An arginine on a strand of the target lies where the two halves of this antibody Fv meet it, hydrogen bonding to a VH loop and resting against a VL side chain. The target is a bacterial protein known as large polyvalent protein associated domain-containing protein. Every structure and binding outcome here is computed from a model of the interface, not measured.

Target sequence: MSADGKKKYKIRHAAQQVAQRVKEDYPQVKTEIDFETIEAGEDAYVWITVDTPDLIDDVRAAACNYAGDFWEAEDIFIVPRMR

Starting Fv: VH: EVHLLESGGNLVQPGGSLRLSCAASGFTSPYAIMSWVRQAPGKGLEWVSGVYIKRDYTDYADAVKGRFTITRDNSKNTLYLQMNSLRAEDTAIYYCAKLSPVIISPGDSSWGQGTLVTVSS VL: DIQMTQSPSSLSASVGDRVTITCQASQDIYNMLAWYQQKPGKAPELRIYDASSLFTGVPSRFSGSGSGTDFTFTISSLQPEDIATYYCQQYRKLPWTFGPGTKVDIK

The predicted pose of the binder on its target:
């Protein structure tokens, strides 16, 4: 596997882990991983749909905390997006 | 708490150069883009340039590409904007701003008070 | 680049009135839109982000809505301290861009 393919695999894994950990803590949310609409310098979006507006801030904080683990450990920049 | 302090604004002739500095303190989101935003007298806001806090990725507004260079010195926690080939239309208040596409704390949107650059004969 | 427009360019309203400002993007920005308040001689201050999320410490009379290309900012009951110019800003794509601003005054 090329260095680029190994990086892409790590990015996909990181995005999947962020989405999974959010859903484990907030089973009512929906998540979508997005590699296409990102801006330069970002590796992936995790779109999180929260039907209960009161939870949005808590879900955002949790998602950013989980994404921070991959940024700190792997230099992988997963960006949570709330909708 | 995030504090931003700009300096280096001055009167300069067209074609001249100027370097702006922004001293930053406080905690910072990994998502932050340290930015320069300018506002010409009586006009709206214009994003000029930015750099990710934790990455060496920079970008520029089209109007300043090739003339302005953003850099940072992590040892001094300072952001710089080198402005060359200055034009009258570069006259503005230049704000240093810590802006994030992901907001989780008050420090994720922080602005300095601005520094005035006047480009005039 | 993504162009941002705002309407109206200025307005005057009475204390207690509901004020509505609209913002339109030249392409889909999803919910990646912020609203800033700027008082004369001061730096802008964030009021709304992600189209509808209230920034910390901002009074609940401020709200935002919209997605895609059409966005609305509302002050439910205008107060004297809300006299300012309001800007929308997209952060979907660099370079980030602002709307031209809406000046809000009291009658």
């Amino acid at each position: 596997m090329s260095a680029d393919g190994k990086k892409k695999y790590k990015i996909r894994h990181a995005a999947q882990q962020v989405a999974q950990r959010v859903k484990e803590d907030y089973p009512q949310v929906k998540t979508e991983i997005d590699f296409e609409t990102i801006e330069a310098g970002e590796d992936a979006y995790v779109w999180i749909t929260v039907d209960t507006p009161d939870l949005i801030d808590d879900v955002r904080a949790a998602a950013c905390n989980y994404a921070g683990d991959f940024w700190e450990a792997e230099d992988i920049f997963i960006v949570p997006r709330m909708r | 708490e995030v504090h931003l302090l700009e300096s280096g604004g001055n009167l300069v002739q067209p074609g001249g150069s100027l370097r702006l500095s922004c001293a930053a303190s406080g905690f910072t989101s990994p998502y932050a883009i340290m930015s320069w935003v300018r506002q010409a007298p009586g006009k709206g806001l214009e994003w000029v340039s930015g750099v990710y806090i934790k990455r060496d990725y920079t970008d520029y507004a089209d109007a300043v590409k090739g003339r302005f260079t953003i850099t940072r010195d992590n040892s001094k926690n300072t952001l710089y904007l080198q402005m060359n080939s200055l034009r009258a239309e570069d006259t503005a208040i230049y704000y240093c701003a810590k802006l994030s596409p992901v907001i989780i704390s008050p420090g994720d949107s922080s602005w300095g008070q601005g520094t005035l650059v006047t480009v005039s004969s | 680049d993504i162009q941002m427009t705002q309407s109206p360019s200025s307005l005057s309203a009475s204390v207690g009135d509901r004020v509505t400002i609209t913002c339109q993007a030249s392409q889909d920005i999803y919910n990646m839109l912020a609203w800033y308040q700027q008082k004369p001689g001061k730096a802008p201050e964030l009021r709304i982000y992600d189209a509808s999320s209230l920034f910390t410490g901002v009074p609940s009379r401020f709200s935002g809505s919209g997605s895609g290309t059409d966005f609305t900012f509302t002050i439910s009951s205008l107060q004297p301290e809300d006299i300012a110019t309001y800007y929308c800003q997209q952060y979907r794509k660099l370079p980030w861009t602002f709307g031209p601003g809406t000046k809000v005054d009291i009658k």

Numbering runs sequentially along each chain, making that arginine R81. Antibody residues are marked VH or VL, and unmarked residues belong to the target. Each variant is compared with the parent sequence, the best design up to that point.

In this model, M to R at VL position 32 appears to leave the antibody far worse at binding. The CDR-L1 methionine nestles against Y45, W47 and R81, whereas the variant has no reliable pose. A positive charge beside R81 is a plausible cause.

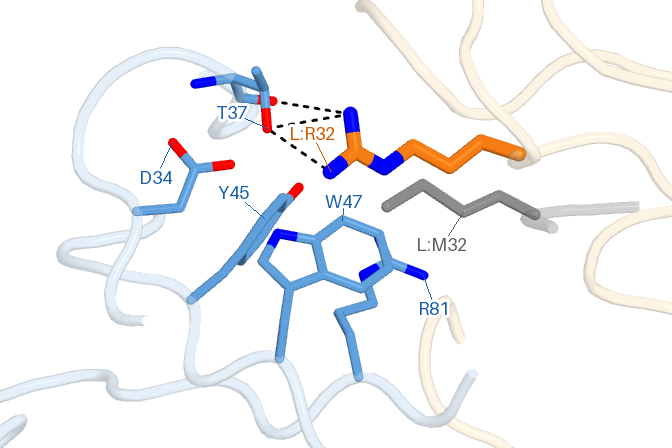
M (gray) to R (orange) at VL position 32, with target Y45, W47 and R81 in blue. Only one of the repeated predictions is pictured each time, with dashes for its possible hydrogen bonds; the text goes by what most predictions agree on, which may be fewer bonds.

In simulations of the complex, the variant with R to Y at VH position 55 is predicted to bind far less favorably than the parent sequence. This CDR-H2 arginine forms salt bridges with D43 and D75, hydrogen bonds to the backbones of G41 and D75, and leans on F77. The variant cannot be placed confidently, but a neutral ring cannot supply those charge pairs.

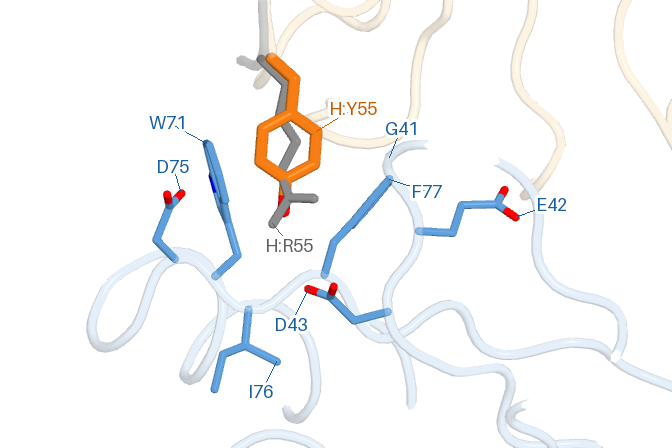
R to Y at VH position 55, with target G41, D43, D75 and F77.

The prediction for P to N at VH position 30 is that it makes the antibody bind worse. Both residues sit against W71 from CDR-H1, so the contacts do not explain the loss.

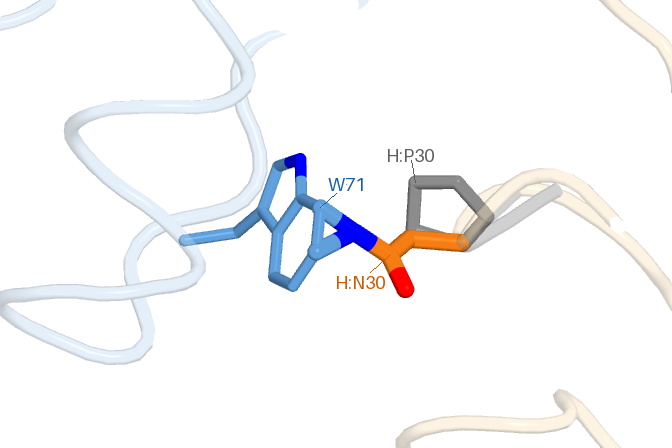
P to N at VH position 30, with target W71.

For V to S at VH position 102, predicted binding is lower. The CDR-H3 valine only grazes C64, V79, P80 and R81, while serine makes a hydrogen bond to R81. That bond apparently does not make up for losing a small nonpolar side chain.

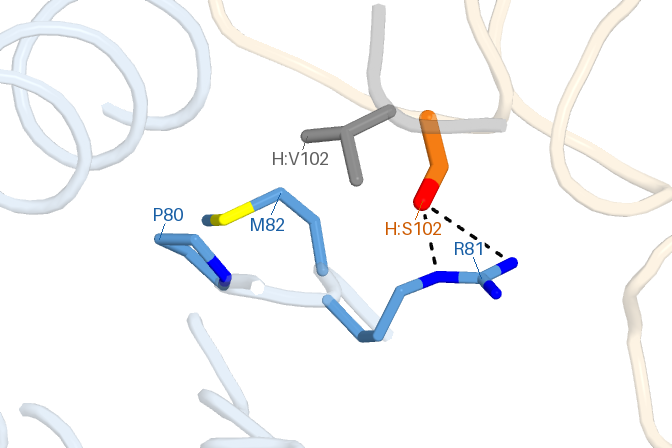
V to S at VH position 102, with the old binder overlaid on the new pose beside target P80, R81 and M82.

All told, the variant with R to Y at VL position 92 is expected to bind much more weakly. The CDR-L3 arginine lies against T37 and hydrogen bonds to its backbone. With tyrosine, no dependable arrangement emerges, perhaps because a rigid, bulky ring fits poorly here.

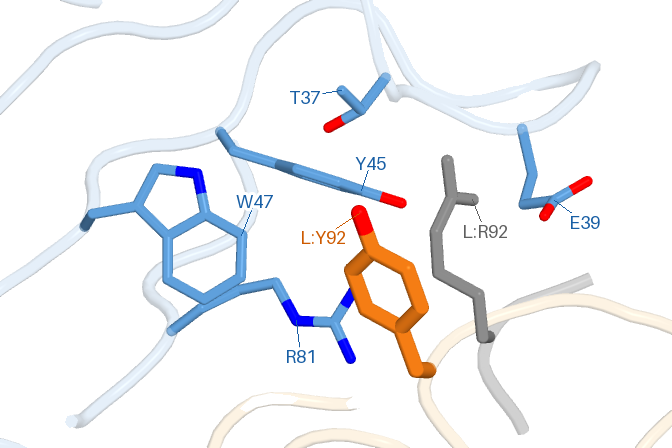
R to Y at VL position 92, with target T37, Y45 and R81.

As modeled, L to D at VL position 94 appears to leave the antibody worse at binding. The CDR-L3 leucine touches E39 and hydrogen bonds to it through its own backbone. The variant's pose is uncertain, though an aspartate beside that glutamate would probably be repelled.

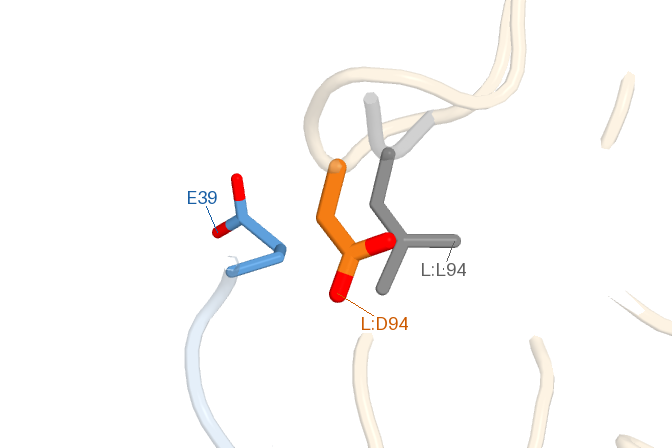
L to D at VL position 94, with target E39.

In the simulated complex, the variant with D to Q at VL position 50 is computed to bind far less favorably than the parent sequence. The CDR-L2 aspartate forms a salt bridge with R60 on a target helix. Glutamine is polar but uncharged, and the model finds no convincing pose for it, suggesting that the charge matters.

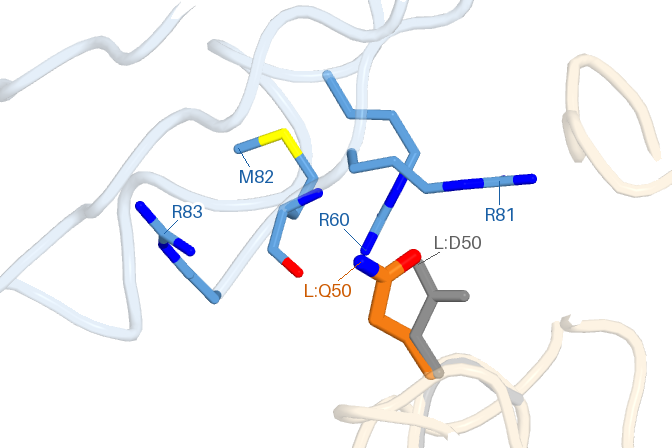
D to Q at VL position 50, with the variant overlaid on the earlier pose beside target R60, R81 and R83.

R to N at VH position 55 is predicted to make the antibody bind worse. Asparagine can donate hydrogen bonds but lacks the reach and charge with which arginine engages D43 and D75, and its pose is unresolved. As with tyrosine, the missing salt bridges are a likely cause.

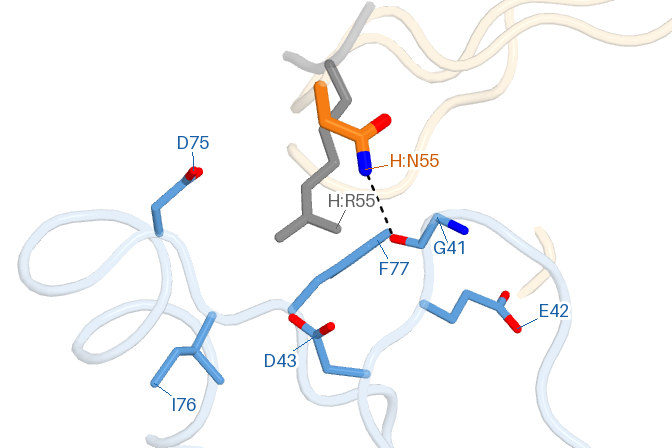
R to N at VH position 55, with target D43, D75 and F77.

For P to L at VH position 101, computed binding is higher. This CDR-H3 position keeps its backbone hydrogen bond to R81, and leucine adds contact with E42. Elsewhere, VH Y52 comes against E42 and VH V102 against C64, so the gain may reflect a closer fit of the surrounding loops as well as the longer side chain. The substitution joins the parent sequence.

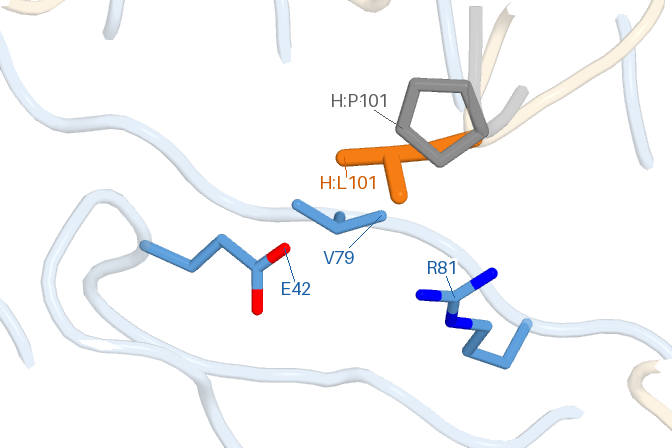
P to L at VH position 101, with target E42, V79 and R81.

Overall, the variant with R to T at VL position 92 is predicted to bind about as well as the parent sequence. Threonine gives up the hydrogen bond to the T37 backbone and merely brushes T37 and Y45. Meanwhile, VH Y57 meets G41, VH L101 meets V79, and the VL L94 backbone regains its hydrogen bond to E39. Either these gains compensate or the arginine contributes little on balance. The substitution is not kept.

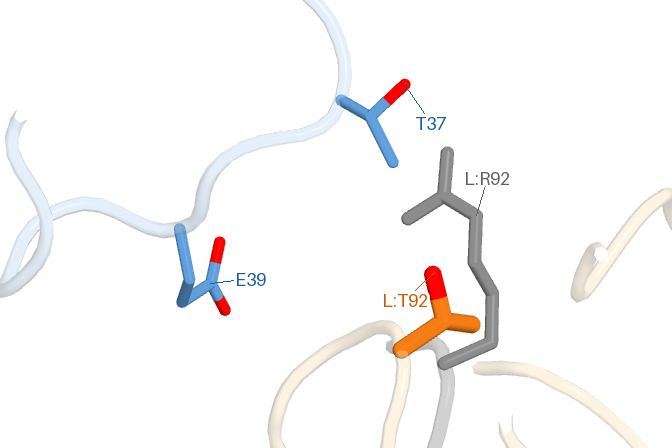
R to T at VL position 92, with target T37 and E39.

In this model, M to D at VL position 32 appears to leave the antibody worse at binding. Aspartate trades methionine's packing against W47 and R81 for a salt bridge with R81. VL R92 gains a hydrogen bond to Y45 but sits near the like charge of R81, while VH Y52 loses contact with G41 and E42, and VH L101 with E42. The new charge pair seems too little to cover these costs.

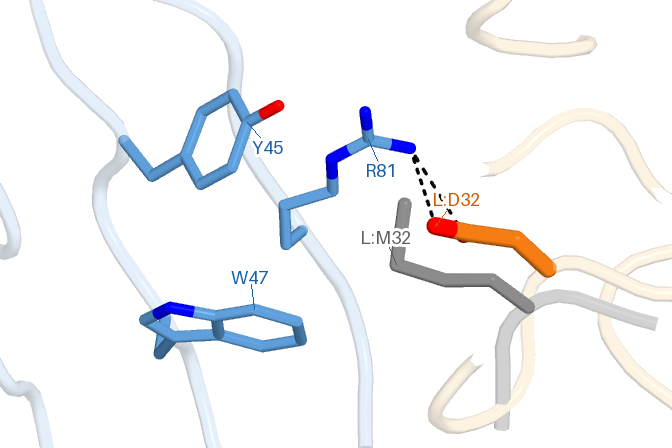
M to D at VL position 32, with target Y45, W47 and R81.

In simulations, the variant with R to D at VL position 92 is predicted to bind more favorably than the parent sequence. In place of arginine's contacts with T37, aspartate engages R81 through a salt bridge and a hydrogen bond from its own backbone. VL K93 takes up a hydrogen bond to the T37 backbone, and VH Y57 meets G41. VH L101 gains V79 while losing its contact with E42 and its bond to R81. Since neutral threonine makes little difference here, the complementary charge probably accounts for the gain. This substitution is carried forward alongside VH L101.

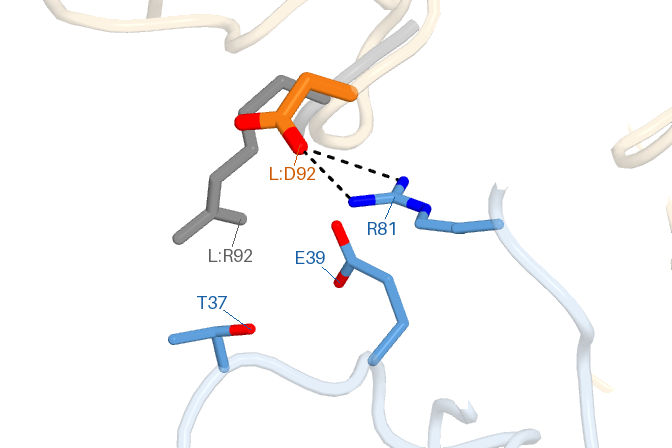
R to D at VL position 92, with target T37, E39 and R81.

The prediction for M to G at VL position 32 is that it makes the antibody bind far worse. Methionine in the current parent sequence presses against R81, which glycine scarcely reaches, and the backbone hydrogen bond from VL D92 to R81 disappears. Together with the arginine and aspartate variants, this suggests that a substantial nonpolar side chain is needed to support R81.

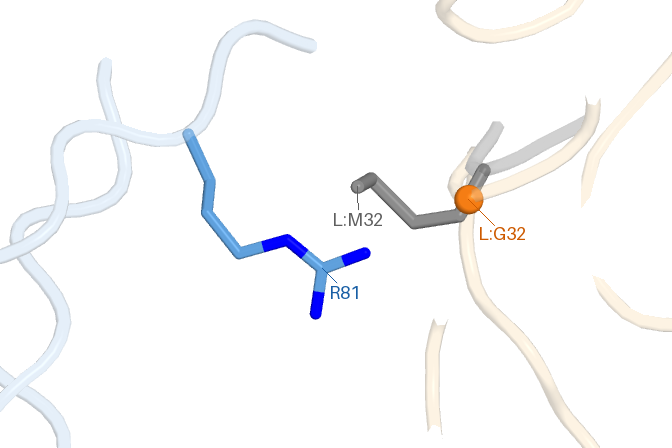
M to G at VL position 32, with target R81.

For L to F at VH position 101, predicted binding is roughly steady. Leucine now lies against F77 and V79, and phenylalanine covers the same residues. This hydrophobic patch seems to accept either an aliphatic or an aromatic partner. The parent sequence keeps leucine.

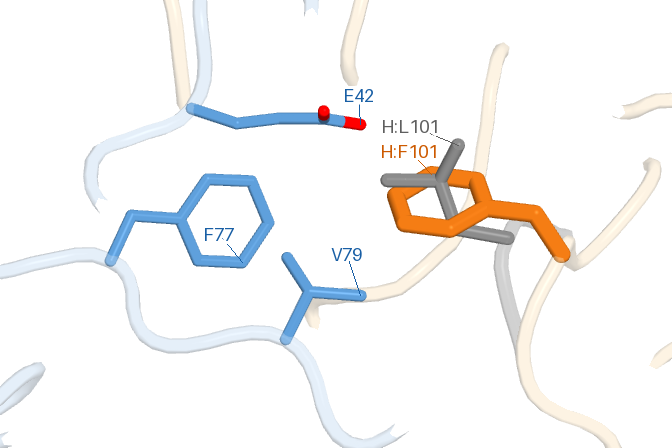
L to F at VH position 101, with target E42, F77 and V79.

All told, the variant with L to G at VH position 101 is expected to bind much more weakly. Glycine leaves F77 and V79 and makes no lasting contact with the target. VH Y52 also loses its packing with E42, as does VL L94 with E39, although VH P30 picks up W71 and F77, and VL K93 picks up E39. Across proline, leucine, phenylalanine and glycine, the likeliest reading is that this position needs enough nonpolar bulk to cover the patch.

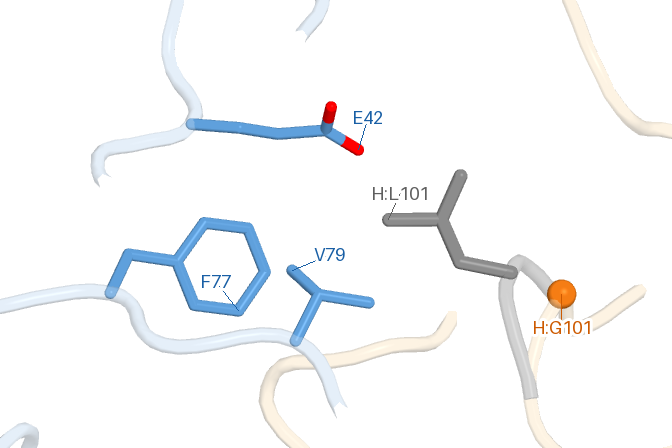
L to G at VH position 101, with target E42, F77 and V79.

As modeled, V to F at VH position 102 appears to leave the antibody far worse at binding. Valine now fits against the helical residues R60 and C64, and the variant yields no trustworthy pose. The ring is probably too large for this space, just as serine may be too polar.

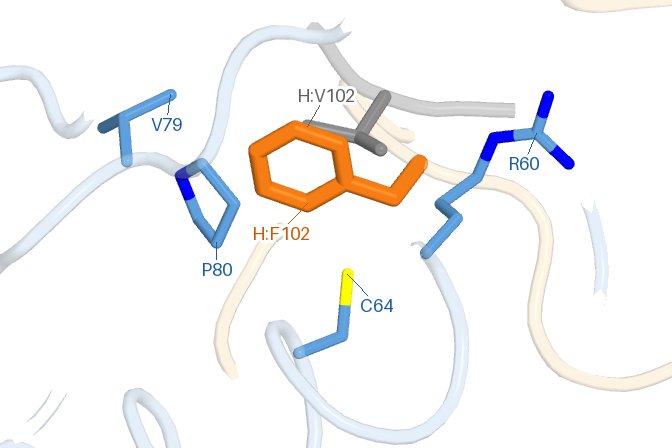
V to F at VH position 102, with target R60, C64, V79 and P80.

The best design overall combines P to L at VH position 101 with R to D at VL position 92. It is predicted to bind far better than the starting Fv, and its interface is modeled with confidence.

Final Fv: VH: EVHLLESGGNLVQPGGSLRLSCAASGFTSPYAIMSWVRQAPGKGLEWVSGVYIKRDYTDYADAVKGRFTITRDNSKNTLYLQMNSLRAEDTAIYYCAKLSLVIISPGDSSWGQGTLVTVSS VL: DIQMTQSPSSLSASVGDRVTITCQASQDIYNMLAWYQQKPGKAPELRIYDASSLFTGVPSRFSGSGSGTDFTFTISSLQPEDIATYYCQQYDKLPWTFGPGTKVDIK

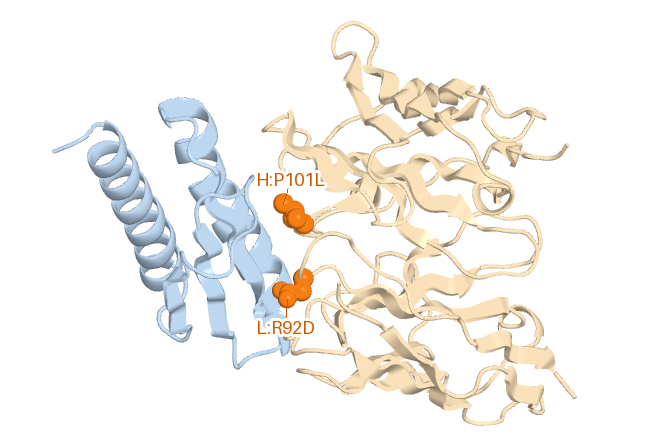
The whole final complex, with the target in pale blue, the antibody in pale orange, and the changed side chains VH L101 and VL D92 as orange spheres.

Against this target, the predictions favor complementary charges at three places: arginine at VH position 55 for D43 and D75, aspartate at VL position 50 for R60, and aspartate at VL position 92 for R81. They also favor nonpolar side chains sized to their sites, with methionine at VL position 32 against R81, leucine or phenylalanine at VH position 101 over F77 and V79, and a compact valine at VH position 102 by R60 and C64. Proline at VH position 30 and leucine at VL position 94 are each preferred to the one alternative tried. VH Y31, VH Y52, VL Y30 and VL Y49 add aromatic contacts in the final model, though no variant tests them.

The predictions argue against neutralizing VH R55 or VL D50, putting either charge at VL position 32, or placing an acid at VL position 94 beside E39. They also disfavor glycine at VL position 32 or VH position 101, serine or phenylalanine at VH position 102, and tyrosine at VL position 92. In these models, a new polar bond to R81 helps when the nonpolar side chains at VL position 32 and VH position 102 stay in place, but not when it comes at their expense.